# Reading a Target Surface One Substitution at a Time

One phenylalanine dominates this site. It sits on a helix of the target, carbon monoxide dehydrogenase from an Anaerolineales bacterium, an enzyme family that oxidises carbon monoxide to carbon dioxide. In the starting model, seven residues of a 70-residue minibinder touch that single aromatic ring. Around it lie a positively charged arginine, a glutamine, two histidines and a shallow greasy patch formed by loops and a strand. The binder meets all this with two helices.

Every verdict on binding below comes from modelled structures; nothing was measured at the bench.

Target sequence: MKLRGQCELPAPPVAVWHFLANPDQVSQCVPGLTAWETITPNTHFRLWLRLPFAPPAQPPLPITLAWGEQQHATSLQLLLTTQFGLQSVQATTQLTLHPLAATQTQLHFLTVITTDNRFIQQMLRHHSPKLIDSFFVTMQQRLQP

Starting binder sequence: LKGMTLDELFDKVQALLNEGKKYGSKEADAALLYAAQNSPDMDLAEAKVLIEFLEKDVARQKKKHGDKPN

Predicted complex (target, then binder):
């Protein structure tokens, strides 16, 4: 399953890239984050996420987040792994940055989600765009001069 | 529902979840999460119970919203 989109960010590509390469900055943009644990400094983290569509009594969802391949000021890869019951889910996001102006960047994302469960696919297709949009809205606000 | 395979029952579950989503049903969202977590181990009887739950929810939503989804 593939999700793709773009947004404009009010910073040059090098600043956007440094923001996305910084786990402390990225963590502040994750909607519903309840806890954050370092597995490997700068590389691998465990997150606990309260999903907006989950019942309040359900415990936060544990997610493994890792930074993959990076090209300075040009691109980054983010890798997420989680489980819903016994079903593994993996999401690989490729972020690419293009200058629009001296202080504006166009960001493209492509997220490839690997799961064979139809209900997980339906759930993620319905809810993931809203979570992704929330992330970039928060990032945009934090990048404002 | 009699004589339906588990796969056919899951197709019906999916259709009912899609219908409930049109009305912003919180019950449909909870059922979708339940199916996402439990469908690998769900049997015919459990799938039929989930279908009945969702049919009632869709009927309530239609009555509440007059067939005008959110």
């Amino acid at each position: 399953m593939k999700l793709r989109g773009q947004c404009e960010l009010p910073a040059p590509p090098v600043a956007v890239w440094h923001f996305l390469a910084n786990p402390d900055q990225v963590s502040q943009c994750v909607p519903g984050l309840t806890a954050w644990e370092t597995i490997t400094p700068n590389t691998h983290f465990r997150l606990w996420l309260r999903l907006p569509f989950a019942p309040p009594a359900q415990p936060p969802l544990p997610i493994t987040l890792a930074w993959g391949e990076q090209q300075h000021a040009t691109s980054l890869q983010l890798l997420l792994t989680t489980q819903f019951g016994l079903q593994s889910v993996q999401a690989t996001t490729q972020l690419t940055l293009h200058p629009l102006a001296a202080t504006q960047t166009q960001l493209h994302f492509l997220t490839v989600i690997t799961t064979d469960n139809r209900f997980i696919q339906q759930m993620l297709r319905h809810h993931s765009p809203k979570l992704i949009d929330s992330f970039f809205v928060t990032m945009q606000q934090r990048l404002q001069p | 529902l009699k004589g339906m395979t588990l796969d056919e029952l899951f197709d019906k579950v999916q259709a009912l979840l899609n219908e409930g989503k049109k009305y912003g049903s919180k019950e449909a969202d909870a059922a979708l999460l339940y199916a996402a977590q439990n469908s690998p181990d769900m049997d015919l009887a459990e799938a039929k119970v989930l279908i009945e739950f969702l049919e009632k929810d869709v009927a309530r939503q239609k009555k509440k919203h007059g067939d005008k989804p959110n």

The phenylalanine is target Phe119, and the arginine beside it is target Arg118. On the binder, Asp7 and Asp11 of helix 1 form salt bridges with Arg118, while Leu17 of helix 1 and Leu32, Ala35 and Ala36 of helix 2 gather around Phe119. Each candidate below changes the working design, which is the best version so far. Try to answer each question before reading on.

## Candidate 1: L33V

Binder Leu33, on helix 2, rests against target Ala54 and Phe84, at the greasy edge of the site. The substitution offers valine, also greasy but shorter. Label the L33V variant as gain, loss, or neutral with respect to binding.

Result: Loss, by prediction, and a large one. The model no longer settles on a dependable binding arrangement, so the starting design remains the working design. Valine branches closer to the backbone than leucine does, and that different shape may suit the patch poorly.

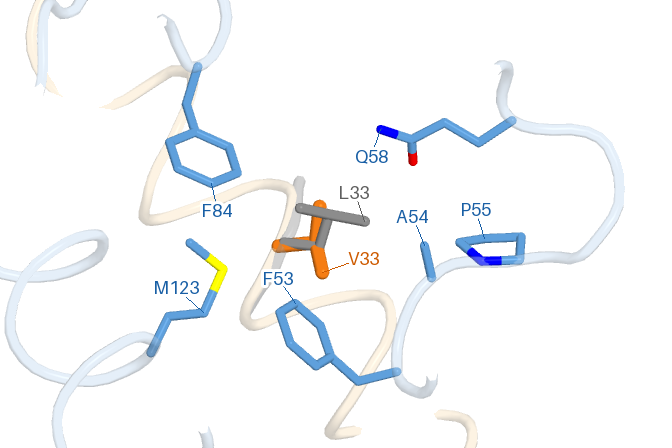
L33V, with the new valine in orange over the old leucine in gray, near target Ala54 and Phe84 in blue. Only one of the repeated predictions is pictured each time, with dashes for its possible hydrogen bonds; the description keeps to bonds found in a majority of the models.

## Candidate 2: L17F

Binder Leu17, in helix 1, lies against target Phe119. Phenylalanine would set a second aromatic ring beside the first. Does L17F confer improved recognition of the target?

Result: No; recognition is predicted to worsen greatly. No trustworthy docked structure emerges, and the working design is unchanged. A likely reason is size: the ring is bulkier than leucine and may not fit the space available.

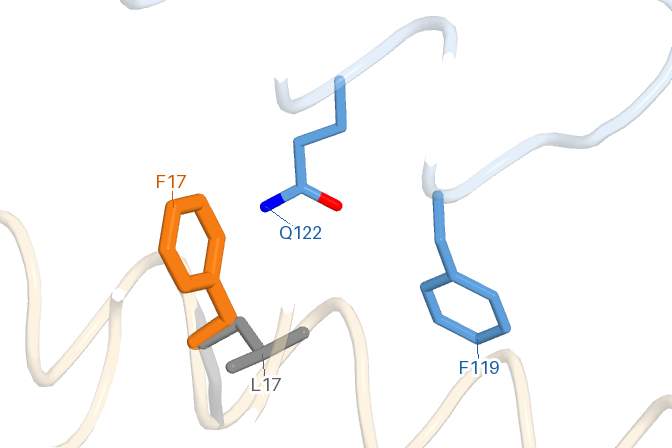
L17F laid onto the earlier pose, with target Phe119 and Gln122.

## Candidate 3: N18D

One residue along helix 1, binder Asn18 hydrogen-bonds to target Gln122. Aspartate is almost the same size but carries a negative charge. Could you give me your best estimate of whether N18D strengthens, weakens or preserves binding to the target?

Result: Weakens it greatly, by this computed estimate. The predicted complex loses its definition, and the working design stays. Aspartate has no side-chain NH group to offer, which may leave it a poorer partner here than asparagine.

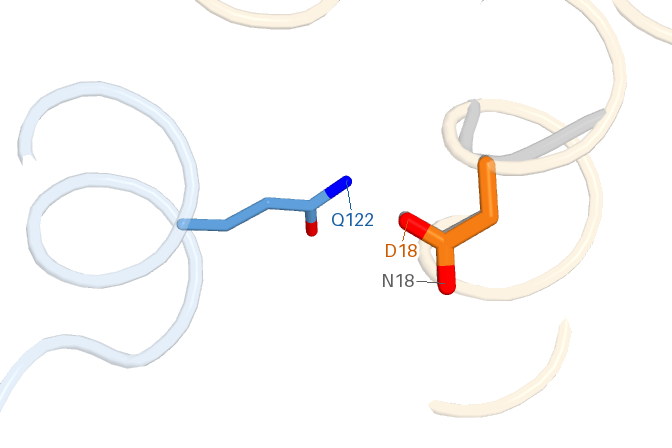
N18D laid onto the earlier pose, beside target Gln122.

## Candidate 4: F10M

Binder Phe10, on helix 1, covers target Arg118 and Phe119. Methionine keeps the greasy character but gives up the aromatic ring. Give me a call on F10M: keep, cut, or indifferent?

Result: Cut; predicted binding is far worse. The model finds no binding mode it can stand behind, so Phe10 stays. Losing a flat ring that can sit against both an arginine and another ring is the probable cost.

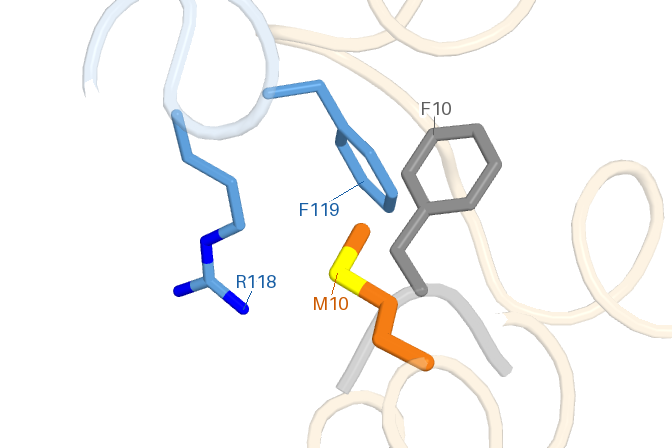
F10M, shown with target Arg118 and Phe119.

## Candidate 5: L33I

Back at binder Leu33, which touches target Ala54 and Phe84, the offer is now isoleucine. It has exactly as many carbons as leucine, arranged differently. Label the L33I variant as gain, loss, or neutral with respect to binding.

Result: Loss, again large in the prediction. The docked arrangement becomes unreliable, and the working design is kept. Since isoleucine matches leucine in size, bulk alone cannot explain this; like valine, it branches next to the backbone, so side-chain shape is the likelier issue.

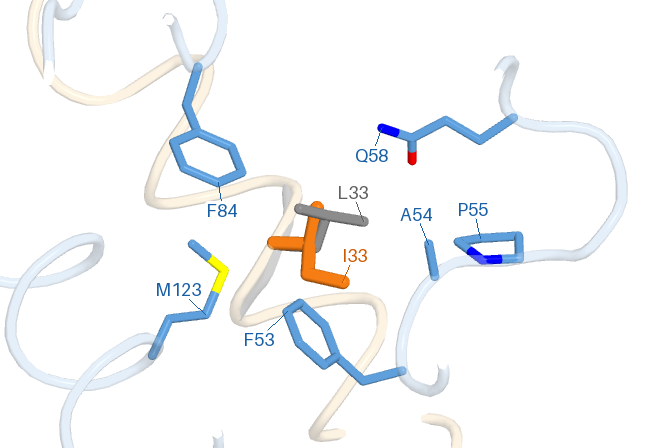
L33I laid onto the earlier pose, near target Ala54 and Phe84.

## Candidate 6: P40L

Binder Pro40, in helix 2, touches target Gln87, a strand residue at the border of the site. Leucine is larger and more flexible. Does P40L confer improved recognition of the target?

Result: No; the prediction is of much poorer recognition. The variant yields no convincing complex, and Pro40 remains. One modest contact does not account for so large an effect, and the cause is unclear.

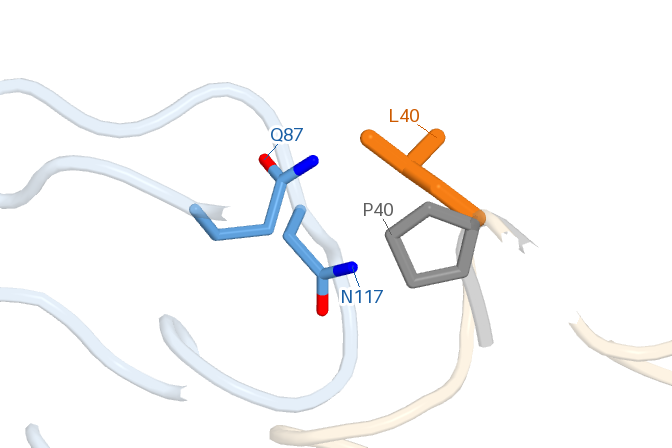
P40L laid onto the earlier pose, with target Gln87 and Asn117.

## Candidate 7: A36Q

Binder Ala36, on helix 2, lies close against target Phe119, Ile120 and Met123. Glutamine is longer and polar. Could you give me your best estimate of whether A36Q strengthens, weakens or preserves binding to the target?

Result: Weakens it greatly, as modelled. The pose cannot be relied on, and the working design carries on unchanged. Alanine's small side chain probably lets the helix come close, where a longer one would crowd it.

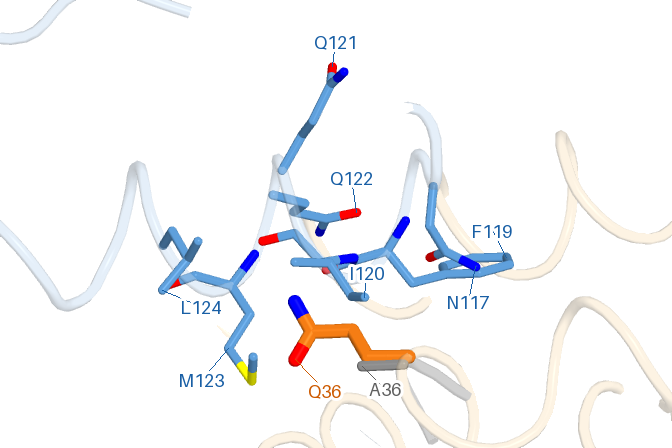
A36Q laid onto the earlier pose, among target Phe119, Ile120 and Met123.

## Candidate 8: A36K

The same alanine, with the same three target neighbours, is now exchanged for lysine, which is long and positively charged. Give me a call on A36K: keep, cut, or indifferent?

Result: Cut; the expected binding is far worse. Once more the model cannot place the binder with confidence, and Ala36 is retained. Lysine shares glutamine's extra length and adds a charge beside greasy neighbours, so crowding remains a fair inference.

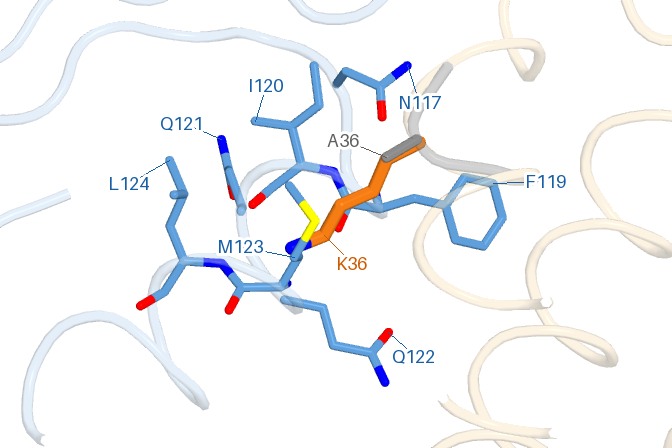
A36K laid onto the earlier pose, among target Phe119, Ile120 and Met123.

## Candidate 9: V13I

Binder Val13, on helix 1, touches target Phe119. Isoleucine adds a single carbon to the side chain. Label the V13I variant as gain, loss, or neutral with respect to binding.

Result: Gain, by prediction, and V13I enters the working design. Ile13 still touches Phe119, while neighbouring binder Gln14 gains a hydrogen bond to target Arg118 and contact with Phe119. The extra carbon may fill space beside the ring a little better.

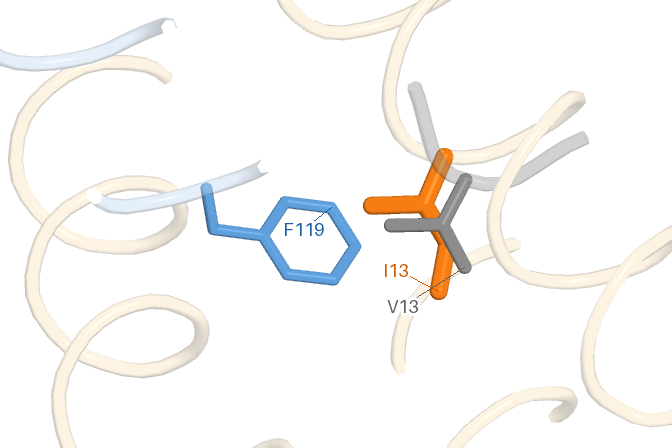
V13I, with the new isoleucine beside target Phe119.

## Candidate 10: L33V

The working design now carries Ile13, and binder Leu33 touches target Gln58 as well as Ala54 and Phe84. Valine is offered again on this new background. Does L33V confer improved recognition of the target?

Result: No; predicted recognition is far worse. The complex again fails to resolve into a dependable pose, and Leu33 stays. The shape argument still fits: Ile13 does not make valine an adequate stand-in.

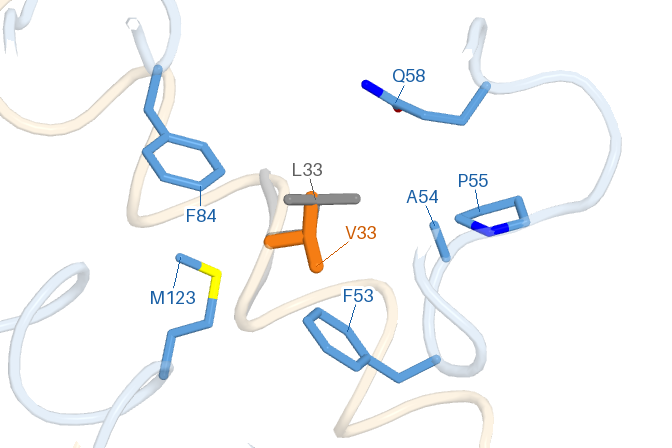
L33V on the Ile13 background, near target Ala54, Gln58 and Phe84.

## Candidate 11: Q14W

Binder Gln14, on helix 1, hydrogen-bonds to target Arg118 and touches Arg118, Phe119 and Gln122; its backbone also hydrogen-bonds to Gln122. Tryptophan would surrender the side-chain hydrogen bond for a broad aromatic surface. Could you give me your best estimate of whether Q14W strengthens, weakens or preserves binding to the target?

Result: Strengthens it, by this computed estimate, and Q14W joins V13I in the working design. Trp14 touches the same three target residues and keeps the backbone hydrogen bond. Its large ring system probably offers more surface to Arg118 and Phe119, outweighing the lost hydrogen bond.

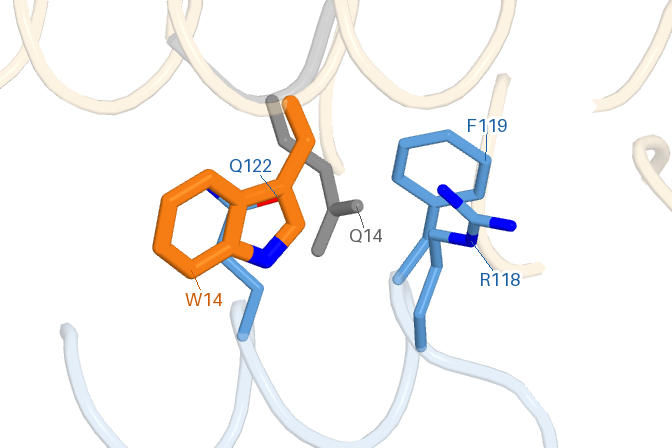
Q14W, with the new tryptophan near target Arg118, Phe119 and Gln122.

## Candidate 12: N18D

With Trp14 in place, binder Asn18 hydrogen-bonds to both target Gln122 and His126. Aspartate returns for a second look. Give me a call on N18D: keep, cut, or indifferent?

Result: Cut; predicted binding is far worse, and the working design stands. The binder shifts on the target. Asp18 now hydrogen-bonds to target His127, and Trp14 picks up Phe53 and a side-chain hydrogen bond to the backbone of Phe119. In exchange, Asp11 loses its salt bridge with Arg118, Ile13 leaves Phe119 and Trp14 leaves Arg118. The negative charge may favour this different, poorer arrangement.

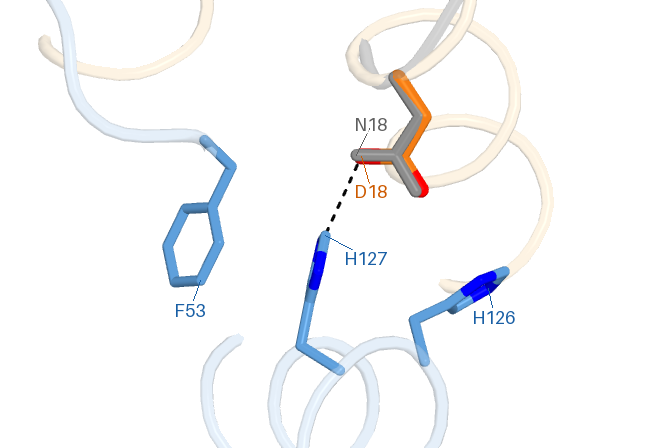
N18D in its shifted pose, with target Phe53, His126 and His127.

## Candidate 13: L33V

Valine is proposed at binder position 33 once more, now with both Ile13 and Trp14 present. Leu33 still touches target Ala54, Gln58 and Phe84. Label the L33V variant as gain, loss, or neutral with respect to binding.

Result: Loss, and a large one in the model. No steady pose survives, so leucine is kept. Across three backgrounds the prediction is the same, consistent with a local need for leucine's shape.

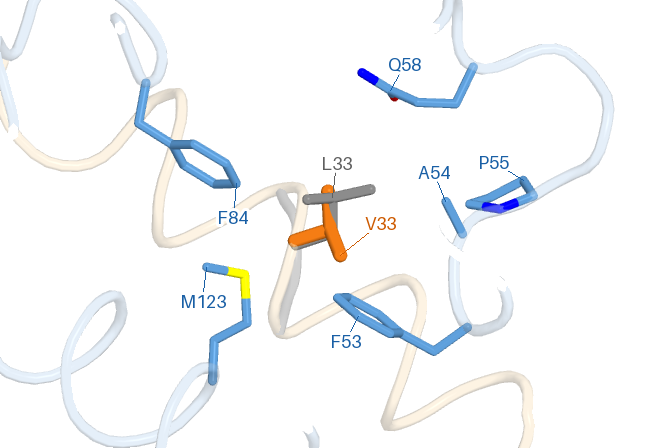
L33V on the Ile13 and Trp14 background, near target Ala54, Gln58 and Phe84.

## Candidate 14: K2S

Binder Lys2 lies in the loop before helix 1 and has no steady contact with the target. Serine is smaller and uncharged. Does K2S confer improved recognition of the target?

Result: No; recognition is predicted to be about the same, and the working design keeps Lys2. Ser2 makes no steady contact either, so a flat result is what one would expect.

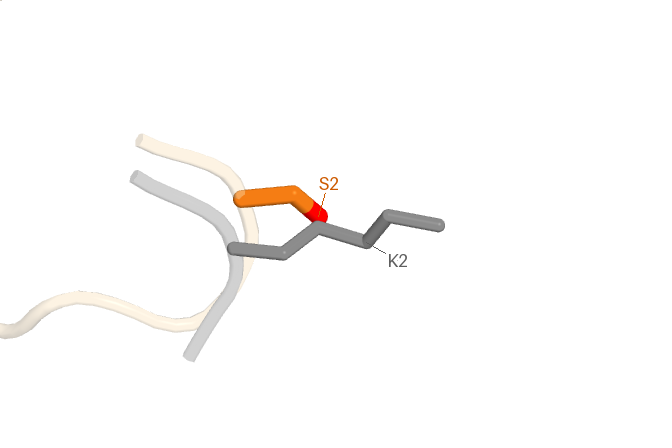
K2S, at a position with no target residue close by.

## Candidate 15: L17V

Binder Leu17 now touches target Gln122 as well as Phe119. Valine would shorten the side chain. Could you give me your best estimate of whether L17V strengthens, weakens or preserves binding to the target?

Result: Weakens it greatly, by this modelled estimate. The binding arrangement falls apart as a prediction, and Leu17 remains. Phenylalanine was bulkier and valine is smaller, so this spot seems to call for something close to leucine's own size.

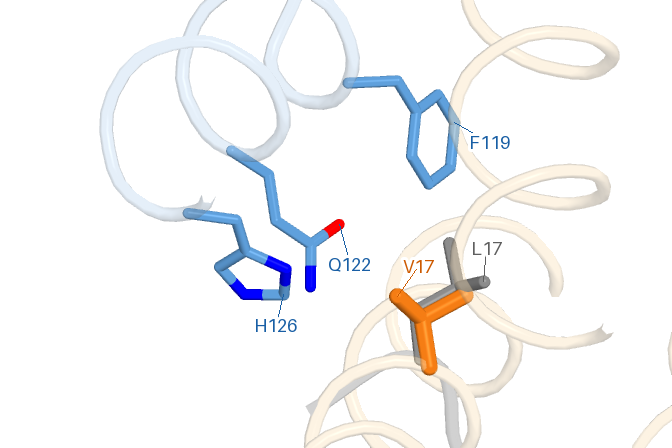
L17V laid onto the earlier pose, near target Phe119, Gln122 and His126.

## Candidate 16: W14N

Binder Trp14 touches target Arg118, Phe119 and Gln122, with its backbone hydrogen-bonded to Gln122. Asparagine is small and polar. Give me a call on W14N: keep, cut, or indifferent?

Result: Cut; the predicted binding is far worse, and Trp14 stays. Asn14 makes only faint contact with Phe119 and Gln122. Nearby, Leu17 loses Gln122, while Asn18 and Leu32 both lose His126. Removing the broad aromatic surface is the likely root of the damage.

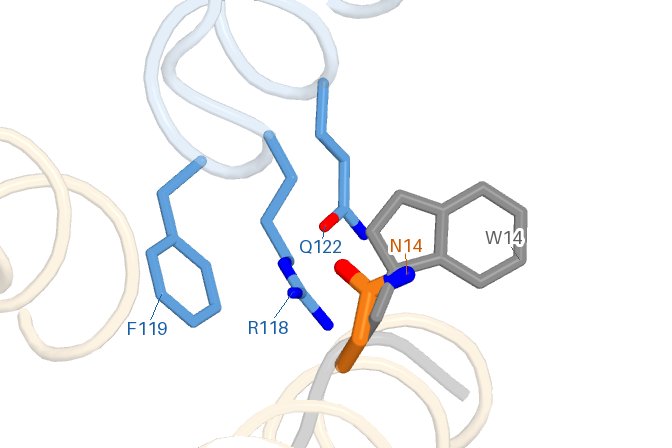
W14N, shown with target Arg118, Phe119 and Gln122.

## Candidate 17: S39T

Binder Ser39, on helix 2, hydrogen-bonds to target Asn117 and touches Phe119. Threonine keeps the hydroxyl and adds one methyl group. Label the S39T variant as gain, loss, or neutral with respect to binding.

Result: Loss, large by prediction, and Ser39 is retained. Thr39 keeps both of its own contacts, so these do not explain the drop. The changes appear on helix 1: Trp14 loses its backbone hydrogen bond to Gln122, Leu17 its contact with Gln122, and Asn18 its hydrogen bond to His126. The added methyl may nudge the binder slightly out of place.

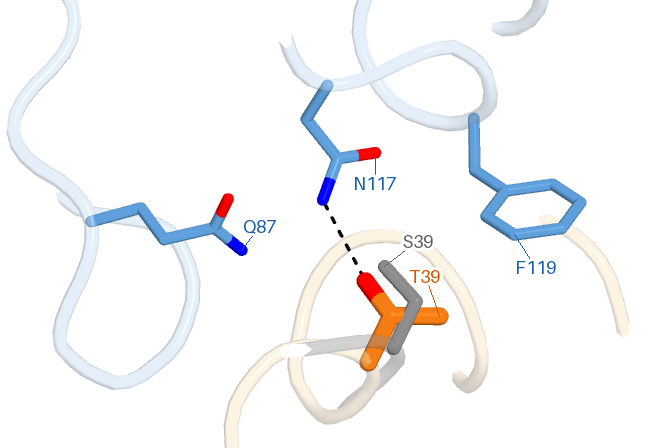
S39T, near target Gln87, Asn117 and Phe119.

## Candidate 18: F10V

Binder Phe10 still covers target Arg118 and Phe119. Valine is much smaller and has no ring. Does F10V confer improved recognition of the target?

Result: No; recognition is predicted to worsen, plainly though less drastically than in most losses here. The working design is unchanged. Val10 only grazes Arg118 and Gln122. Leu6 gains Arg118 and Trp14 gains Arg125 and His126, but Asp11 loses its salt bridge with Arg118, Ile13 loses Phe119 and Trp14 loses Arg118. As with methionine, the missing ring is the probable cause.

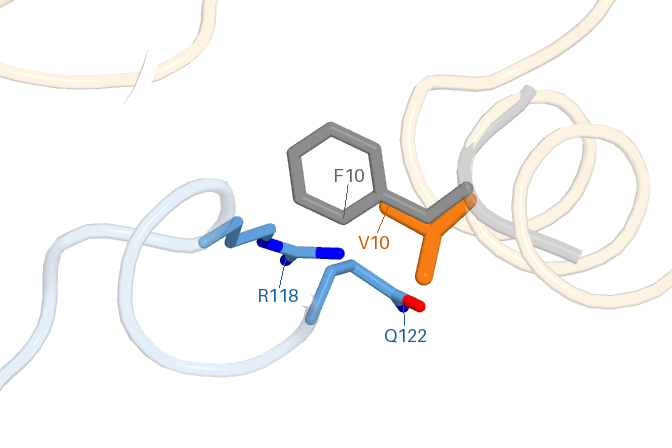
F10V in its new pose, with target Arg118 and Gln122.

## Candidate 19: L17K

Binder Leu17, touching target Phe119 and Gln122, is offered lysine, which is longer and positively charged. Could you give me your best estimate of whether L17K strengthens, weakens or preserves binding to the target?

Result: Weakens it greatly, by this computed estimate. The model gives no pose worth trusting, and leucine holds its place. A charge set against an aromatic ring and its greasy surroundings is a plausible problem.

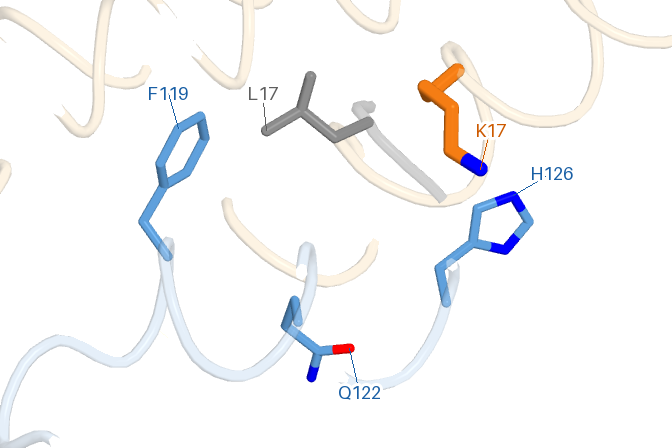
L17K, near target Phe119, Gln122 and His126.

## The design that comes out ahead

The best design is the starting binder with V13I plus Q14W. It is predicted to bind far better than the start, with a confidently modelled interface.

Final binder sequence: LKGMTLDELFDKIWALLNEGKKYGSKEADAALLYAAQNSPDMDLAEAKVLIEFLEKDVARQKKKHGDKPN

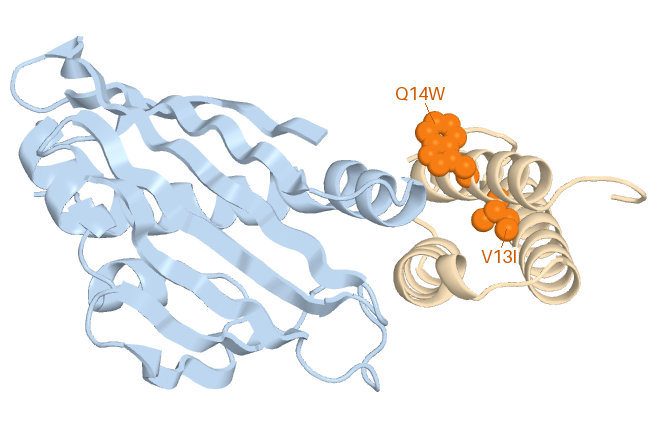
The whole final complex, with the target in pale blue, the binder in pale orange, and the side chains of V13I and Q14W as orange spheres.

## What this target wants from a binder

The predictions favor a helix that brings aromatic and greasy side chains to target Phe119 and Arg118. Binder position 10 appears to need its aromatic ring, since both methionine and valine fall short. Position 14 does best with tryptophan: it improves on glutamine, and asparagine undoes the benefit. Position 13 prefers isoleucine to valine. Asp7 and Asp11 supply negative charge opposite Arg118; neither was varied, so their value is inferred from their salt bridges alone.

Leucine is favored at positions 17 and 33. At 17, a larger ring, a smaller side chain and a charged one all fail; at 33, valine and isoleucine both do, so greasiness alone is not enough. Position 18 favors asparagine, facing target Gln122 and His126, over aspartate.

On the second helix, the predictions favor keeping things small where the helices meet closely: alanine at 36, where glutamine and lysine fail, and serine at 39, where even one added methyl hurts. Proline at 40 is best left alone, though only leucine was tried and the reason is unclear. Lys2, away from the interface, seems free to change.

The main things to avoid are bulk at position 36, charge at position 17, and the assumption that similar side chains are interchangeable. Whether any of these designs truly binds remains to be tested.